User: The target is the GGDEF domain of the Pseudomonas aeruginosa cyclic di-GMP phosphodiesterase PA2567: GALTVIAADLLPLALLNTIIRTLGYPFSNDLMLEARDRIRAELPDFTLYKISPTRFGLLLPRQQQEETESVCLRLLRAFESPVVCRGIPIKANVGLGVLPLADDTLDGDQDWLRLVVSAADDARDRGVGWARYNPP

The starting antibody Fv is: VH: QVQLVQSGAEVKKPGASVKVSCKGSGYTFTDYYMHWVRQAPGQRLEWIGEIDPENGETKYNQKFKGRVTLTVDISASTAYMELSSLRSEDTAVYYCARGSYRIVVSKFSIWGQGTLVTVSS VL: DVVMTQSPLSLPVTPGEPASISCRSSQSLEHPIIWNPLNWYLQKPGQSPQLLIYGGKVRHSGVPDRFSGSGSGTDFTLKISRVEAEDVGVYYCMQSLQAPHTFGQGTKVEIK

This is the structural model for those sequences.
Amino acid sequence: GALTVIAADLLPLALLNTIIRTLGYPFSNDLMLEARDRIRAELPDFTLYKISPTRFGLLLPRQQQEETESVCLRLLRAFESPVVCRGIPIKANVGLGVLPLADDTLDGDQDWLRLVVSAADDARDRGVGWARYNPP
Amino acid sequence: QVQLVQSGAEVKKPGASVKVSCKGSGYTFTDYYMHWVRQAPGQRLEWIGEIDPENGETKYNQKFKGRVTLTVDISASTAYMELSSLRSEDTAVYYCARGSYRIVVSKFSIWGQGTLVTVSS
Amino acid sequence: DVVMTQSPLSLPVTPGEPASISCRSSQSLEHPIIWNPLNWYLQKPGQSPQLLIYGGKVRHSGVPDRFSGSGSGTDFTLKISRVEAEDVGVYYCMQSLQAPHTFGQGTKVEIK
Repeated sequence: GALTVIAADLLPLALLNTIIRTLGYPFSNDLMLEARDRIRAELPDFTLYKISPTRFGLLLPRQQQEETESVCLRLLRAFESPVVCRGIPIKANVGLGVLPLADDTLDGDQDWLRLVVSAADDARDRGVGWARYNPP
Repeated sequence: QVQLVQSGAEVKKPGASVKVSCKGSGYTFTDYYMHWVRQAPGQRLEWIGEIDPENGETKYNQKFKGRVTLTVDISASTAYMELSSLRSEDTAVYYCARGSYRIVVSKFSIWGQGTLVTVSS
Repeated sequence: DVVMTQSPLSLPVTPGEPASISCRSSQSLEHPIIWNPLNWYLQKPGQSPQLLIYGGKVRHSGVPDRFSGSGSGTDFTLKISRVEAEDVGVYYCMQSLQAPHTFGQGTKVEIK
């Protein structure tokens, strides 16, 4: 495809809710900022987007398509260490979804977000770290 | 500049009580649990208990049940440990230690200098 | 209570050589959101304990990178890649998964 989207899901929503109950909502916001900063430090050449409270996205243009697996492995490795937030070492539970797009233009009313998030959930559920979207 | 400063050494007779203070400075006192740990001569470190300074909620090592009381004075940023019915085996250095932000699952990043309590006839 | 067992209890070292200290817990220290609530402290002669490692492997601020922690579940290790004279003292592991928080017996590191 002409453009590849990577969705990084940092932890299941149930664990985020446990963090909020235990440590508070402002702590959970700081935790996501710490995670963002780690991704930025590991992948400074890529634009990072926030997709949802526990998810970030990366866009790989056509000339960087061959880097897809390397980017996924670097992200997974980056979160093999705890995310330390206010001195508390929090476990991340990362799943990565990969969605190649045939068109190098993102359309805001396309269903691409749902598909790449589905791939991230599948990767975590299967314990494989990252997965391409596989249509049924 | 985060510090915990404890009250001075105490000599007590068996059956008496002791109250050790621990003044915190350089941080928001109510954001962190305060823990108490002791070390008898030649022995390992032994956890006594913890207190949430925000609401006064405590948890104690059952070894000390009924003899230890932990309190705080928020306005003075000071925690207190009172140990009653002292015995010779309570002779030890008593430390306060600041725990983790708002959670009992904890690291002790800052320690007081220690208070020697000697219990002798 | 969770029992923490350290090995060895005495560790004479030559400066410049590596050192390794083992800590085993009587039950798993797995926690749903906290990375292994296992800490390492150093108590230098005549001083209060000082935190070295928390979360099993995270170095506390100011701790030299010659100190590293590893392990999970029930088995944990503290390594000093190149022992220096200032590293002398008693090392303790501590679990903070549940009250009462418990310490190992201590490992006395000294220059031989």

How does it sit?

Advisor: Numbering runs sequentially along each chain, and residues without a VH or VL label are the target's. In CDR-H3, VH Tyr101 and VH Ile103 cover a largely hydrophobic patch around Leu23, Phe27 and Ile88. CDR-L1 and CDR-L2 follow the stretch from Glu80 to Lys91, while VL Ile33 reaches the helical Thr18 and Ile19. Structures and binding changes are computed, not measured, with each outcome reflecting how a prediction model scores the interface.

User: What happens with VL p.His31Trp and p.Ile34Asp?

Advisor: VL His31 makes a backbone hydrogen bond to Lys91, and VL Ile34 rests on Pro89. Predicted binding is far weaker, with no reliable placement of the antibody. A charge beside the nonpolar proline may be costly, though the bulky tryptophan could also contribute.

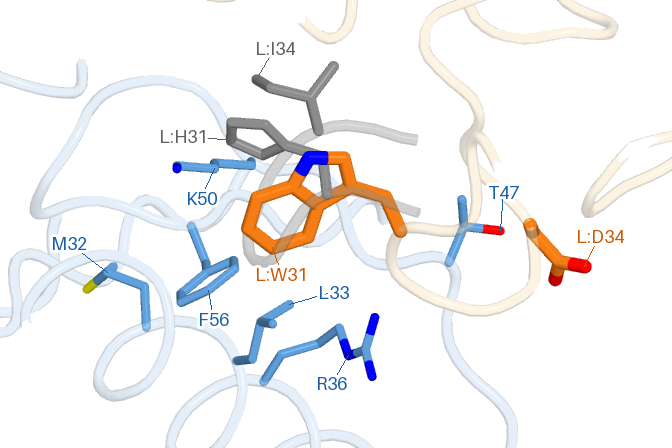
VL p.His31Trp and p.Ile34Asp near target Leu33, Arg36 and Phe56, old binder overlaid on the new pose, with old side chains gray, new ones orange and target residues blue. In every panel, a dashed line is a polar contact in that particular model; the text counts only contacts that most of the models share.

User: And VL p.Pro32Gln, p.Tyr54Val and p.Lys57Ser?

Advisor: VL Pro32 grazes Leu15 and Lys91, framework VL Tyr54 covers Val84 and Pro89, and VL Lys57 contacts Ser81, Pro82 and the Glu80 backbone. The variant ranks lower. VL Gln32 meets Leu15, but VL Val54 keeps only Pro89 and VL Ser57 disengages, so thinner coverage of this stretch is a plausible cause.

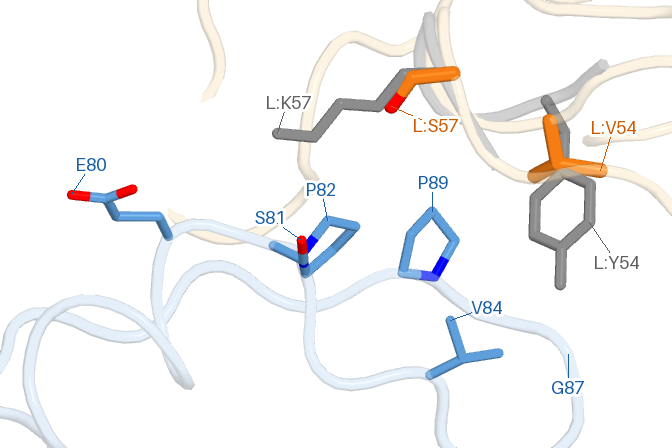
VL p.Tyr54Val and p.Lys57Ser with target Glu80, Pro82, Val84 and Pro89.

User: What about VH p.Lys107Gln with VL p.Trp35Asn?

Advisor: VH Lys107 lies against Gly87 and hydrogen-bonds to its backbone. VL Trp35 spans Glu80, Ser81, Pro82, Pro89 and Lys91, pairing backbones with Pro89. The variant ranks slightly higher and becomes the current lead. Both hydrogen bonds survive, though VL Asn35 no longer reaches Glu80 or Ser81, suggesting the large ring is dispensable.

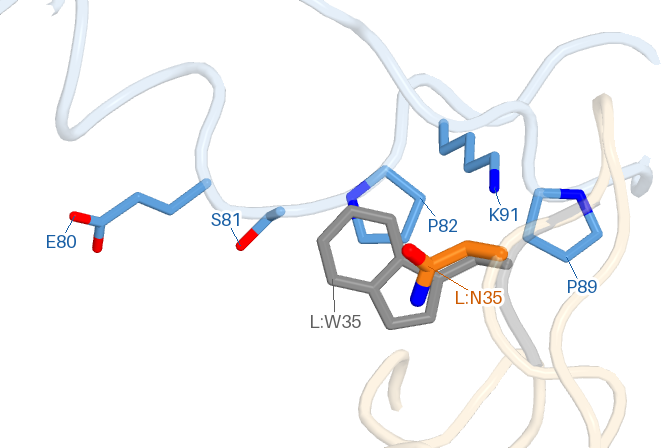
VL p.Trp35Asn with target Pro82, Pro89 and Lys91.

User: How do VL p.Ile34Val and p.His60Ala fare?

Advisor: VL Ile34 touches Pro89, while VL His60 has no stable contact. Predicted binding is essentially unchanged, so neither is kept. The smaller valine still reaches Pro89, which apparently suffices.

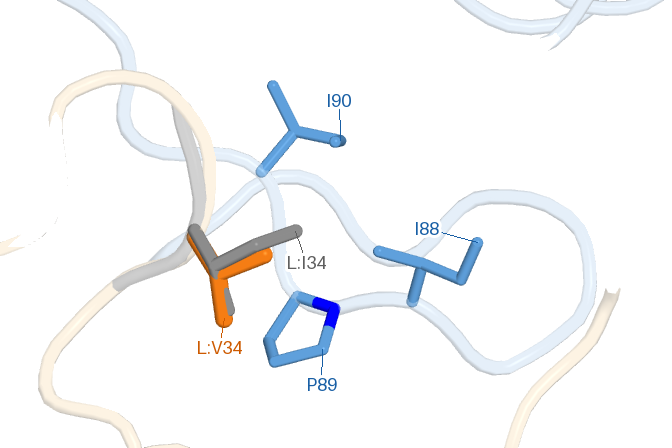
VL p.Ile34Val with target Ile88, Pro89 and Ile90.

User: What of VH p.Ile103Leu with VL p.Ile34Val and p.Lys57Glu?

Advisor: VH Ile103 meets Leu23 and Ile88, VL Ile34 meets Pro89, and VL Lys57 spans Glu80 to Pro82. The set is predicted to improve binding and becomes the current lead. Leucine and valine keep those partners, and VL Glu57 retains only Pro82. VL Ile33 gains Thr22, while Lys91 loses its salt bridge to VL Glu30 and hydrogen bonds to VL His31 and VL Ile33. A better fit against the helix may compensate, but no single mutation can be credited.

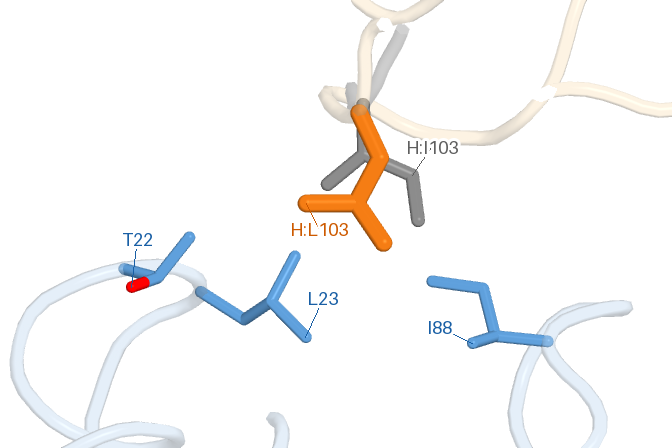
VH p.Ile103Leu with target Thr22, Leu23 and Ile88.

User: And VL p.Asn35Trp with p.Gly55Met?

Advisor: VL Asn35 contacts Pro82, Pro89 and Lys91, and VL Gly55 just brushes Pro89. This ranks far lower, and its pose is uncertain. Since the starting design accommodates the tryptophan, crowding by methionine is the likelier cause.

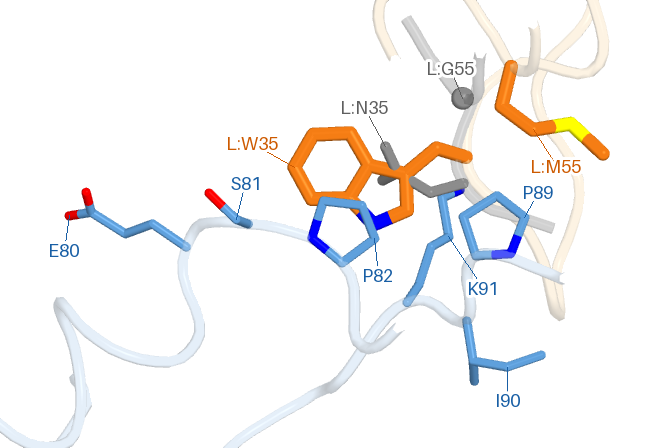
VL p.Asn35Trp and p.Gly55Met with target Pro82, Pro89 and Lys91.

User: What do VH p.Tyr101Glu and VL p.Val34Trp do?

Advisor: VH Tyr101 nestles among Phe27, Arg86 and Ile88, hydrogen-bonding to Arg86, and VL Val34 sits on Pro89. The variant is expected to be a much weaker binder and has no dependable pose. Losing the aromatic ring, crowding Pro89, or both could explain it.

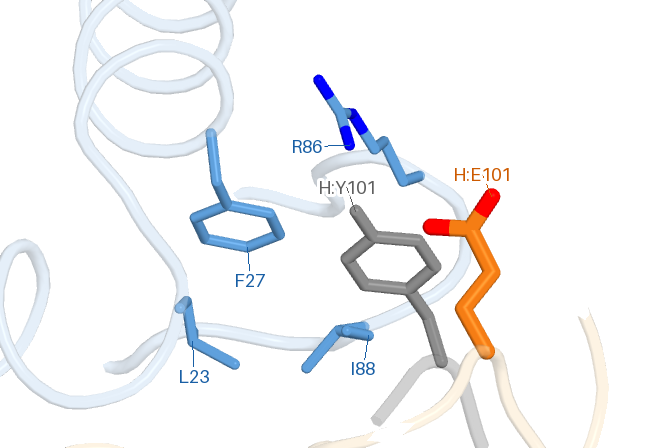
VH p.Tyr101Glu with target Phe27, Arg86 and Ile88.

User: How about VH p.Tyr101Asp with p.Leu103Ile?

Advisor: VH Tyr101 holds Phe27, Arg86 and Ile88, beside VH Leu103 on Leu23 and Ile88. Predicted binding is far weaker. Isoleucine keeps both partners and the polar links to Lys91 return, but aspartate only skims Arg86. Earlier leads tolerate this isoleucine, so the missing ring is probably responsible, and a charge complementary to arginine seems no substitute.

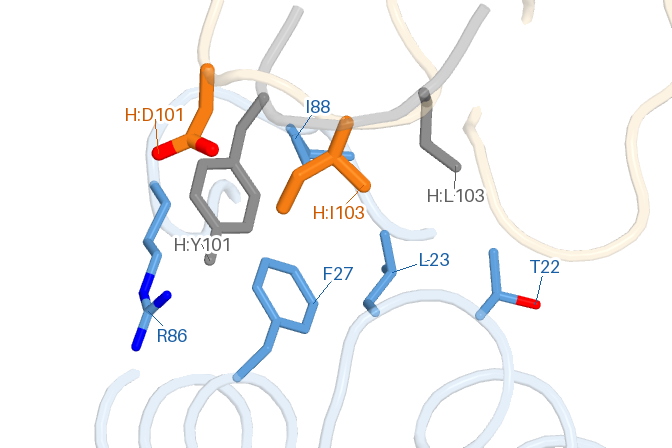
VH p.Tyr101Asp and p.Leu103Ile with target Leu23, Phe27, Arg86 and Ile88.

User: And VH p.Arg102Leu with VL p.Val34Ile and p.Gly55Val?

Advisor: VH Arg102 grazes Leu23, while Pro89 is touched by VL Val34 and, faintly, VL Gly55. The variant is far inferior by the score and cannot be placed reliably. Earlier leads carry VL Ile34, so suspicion falls on losing the arginine or adding bulk at the glycine.

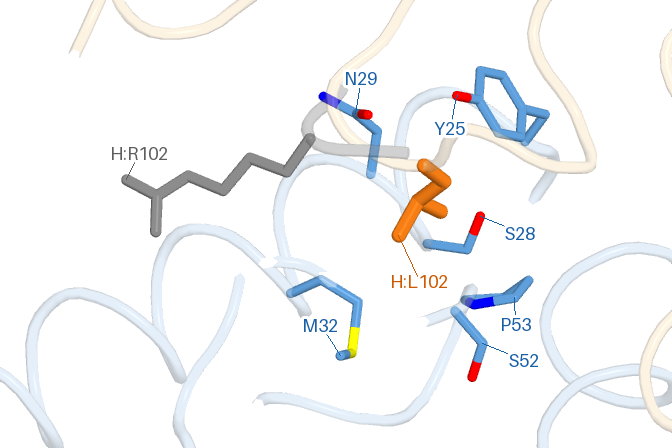
VH p.Arg102Leu near target Tyr25, Asn29 and Met32, old binder overlaid on the new pose.

User: What does VL p.Val58Asn do alone?

Advisor: VL Val58, in CDR-L2, lies against Pro82 and Val84. The mutation is predicted to impair binding severely, leaving no trustworthy pose. This nonpolar patch probably cannot repay a polar amide for shedding its water.

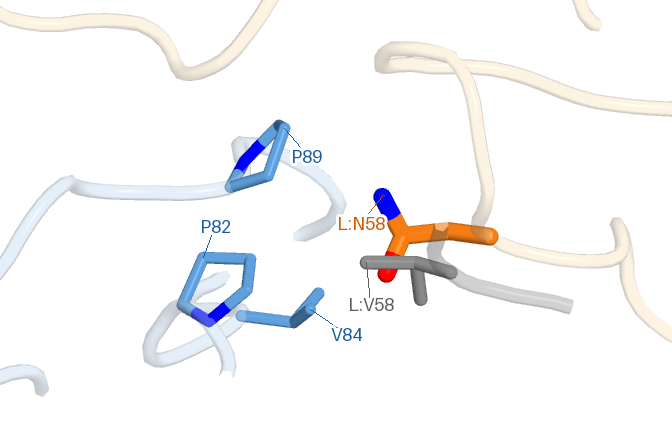
VL p.Val58Asn with target Pro82, Val84 and Pro89.

User: What about VH p.Ser100Pro, p.Gln107His and p.Ser109Gly?

Advisor: Neither serine has a steady contact, whereas VH Gln107 hydrogen-bonds to the Gly87 backbone. The variant ranks lower. Proline and histidine only brush the target, and that bond disappears. VH Tyr101 also loses Phe27 and its Arg86 hydrogen bond, and VH Leu103 loses Leu23, suggesting a reshaped CDR-H3.

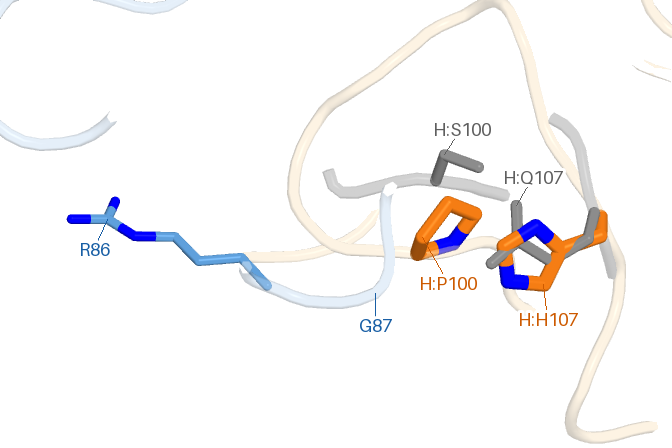
VH p.Gln107His and p.Ser100Pro with target Arg86 and Gly87.

User: And VL p.Ile33Asp, p.Tyr54Ile and p.Gly55Ile?

Advisor: VL Ile33 sits among Thr18, Ile19, Thr22 and Ile90, VL Tyr54 covers Val84 and Pro89, and VL Gly55 skims Pro89. Predicted binding is much weaker, with the pose unresolved. A buried charge or lost ring could contribute. Every variant replacing VL Gly55 fares this way, although none changes it alone.

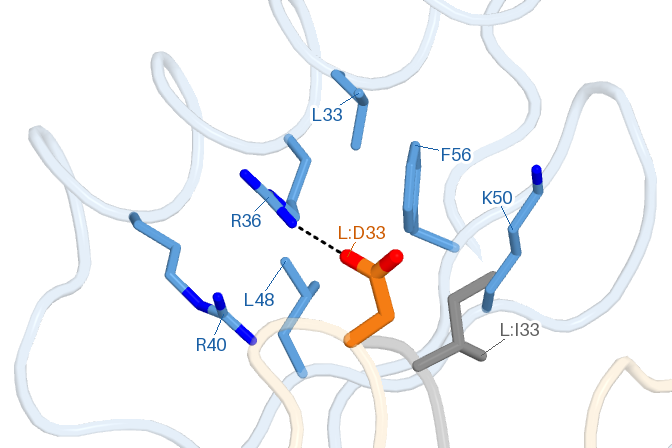
VL p.Ile33Asp near target Arg36, Arg40 and Lys50, old binder overlaid on the new pose.

User: How does VH p.Val104Ser fare?

Advisor: VH Val104, in CDR-H3, has no lasting target contact. The variant is superior by the score and becomes the current lead. Serine has no such contact either, so contacts do not explain the gain, though a small polar residue may suit the loop better.

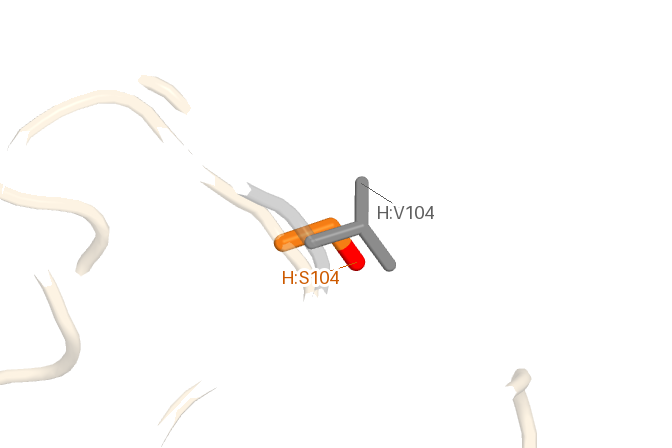
VH p.Val104Ser, with no target residue close enough to draw.

User: What of VH p.Leu103Tyr with VL p.Asn35Val?

Advisor: VH Leu103 contacts Leu23 and Ile88, and VL Asn35 contacts Pro82, Pro89 and Lys91. The pair ranks far lower. Tyrosine adds Thr22 and valine adds Ile90, but VH Tyr101 loses Ile88 and VL Ile33 loses Ile90. Either new side chain may gain its contact by displacing a better-placed neighbor.

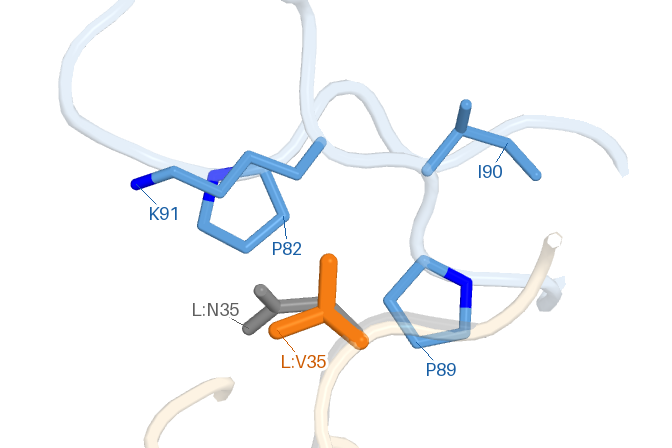
VL p.Asn35Val with target Pro82, Pro89, Ile90 and Lys91.

User: And VH p.Ser100Ala, p.Leu103Ser and p.Val105Ile?

Advisor: Of these, only VH Leu103 steadily engages the target, at Leu23 and Ile88. The variant is expected to be a weaker binder. VH Ser103 scarcely reaches either, VH Ala100 grazes Ile88, and VH Ile105 stays clear. Lost hydrophobic packing is the likely cost, even though the polar links to Lys91 return.

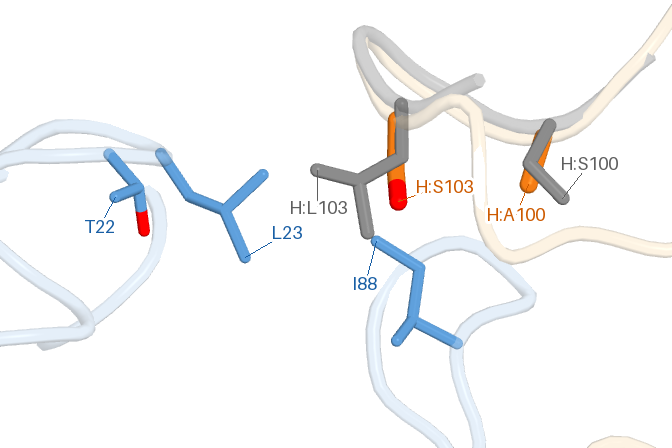
VH p.Leu103Ser and p.Ser100Ala with target Thr22, Leu23 and Ile88.

User: What about VH p.Asn55Asp with VL p.Pro32Glu?

Advisor: VH Asn55, in CDR-H2, has no stable contact, and VL Pro32 brushes Leu15. The variant ranks about level, so the current lead stays. VH Asp55 remains unengaged, while VL Glu32 meets Thr18 and hydrogen-bonds to it, perhaps merely replacing bonds to water.

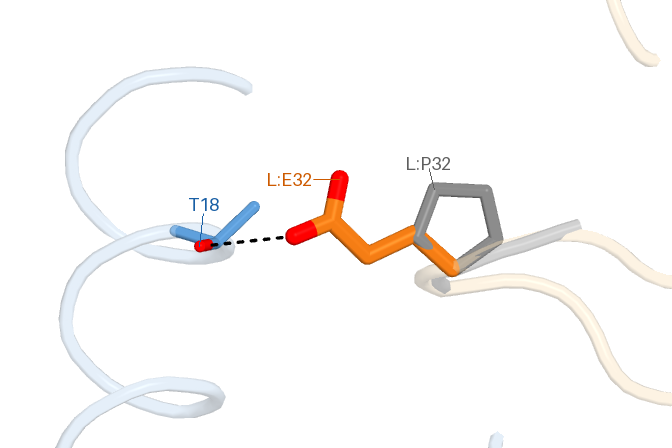
VL p.Pro32Glu with target Thr18.

User: Which design ranks highest, and what does this target want?

Advisor: The best carries VH p.Ile103Leu, p.Val104Ser and p.Lys107Gln with VL p.Ile34Val, p.Trp35Asn and p.Lys57Glu. Its predicted binding is far stronger than the starting design's, and its interface is confidently modelled.

Its sequence is: VH: QVQLVQSGAEVKKPGASVKVSCKGSGYTFTDYYMHWVRQAPGQRLEWIGEIDPENGETKYNQKFKGRVTLTVDISASTAYMELSSLRSEDTAVYYCARGSYRLSVSQFSIWGQGTLVTVSS VL: DVVMTQSPLSLPVTPGEPASISCRSSQSLEHPIVNNPLNWYLQKPGQSPQLLIYGGEVRHSGVPDRFSGSGSGTDFTLKISRVEAEDVGVYYCMQSLQAPHTFGQGTKVEIK

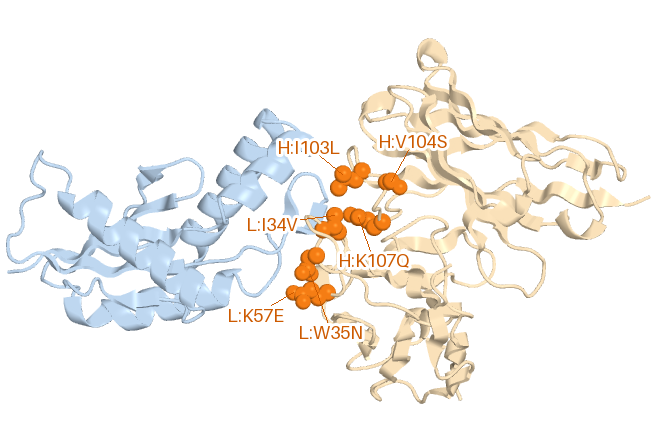
The whole final complex, target pale blue and binder pale orange, with side chains that differ from the start as orange spheres.

The predictions favor closely fitted nonpolar packing. CDR-H3 supplies aromatic VH Tyr101 against Phe27, Arg86 and Ile88, and mid-sized aliphatic VH Leu103 against Leu23 and Ile88, followed by the small, polar VH Ser104. Hydrophobic VL Ile33 bridges the helix and Ile90, while VL Val34, VL Tyr54 and VL Val58 together cover Pro82, Val84 and Pro89. VH Gln107 and VL Asn35 hold hydrogen bonds to the target backbone, whereas the salt bridge to Lys91 appears optional.

They disfavor polar or charged replacements in the hydrophobic core, large rings at VH position 103 or VL position 34, bulk at VL Gly55, and changes likely to reshape CDR-H3. Only the preferences at VL position 58 and VH position 104 rest on single mutations, and the rest are inferred from combinations.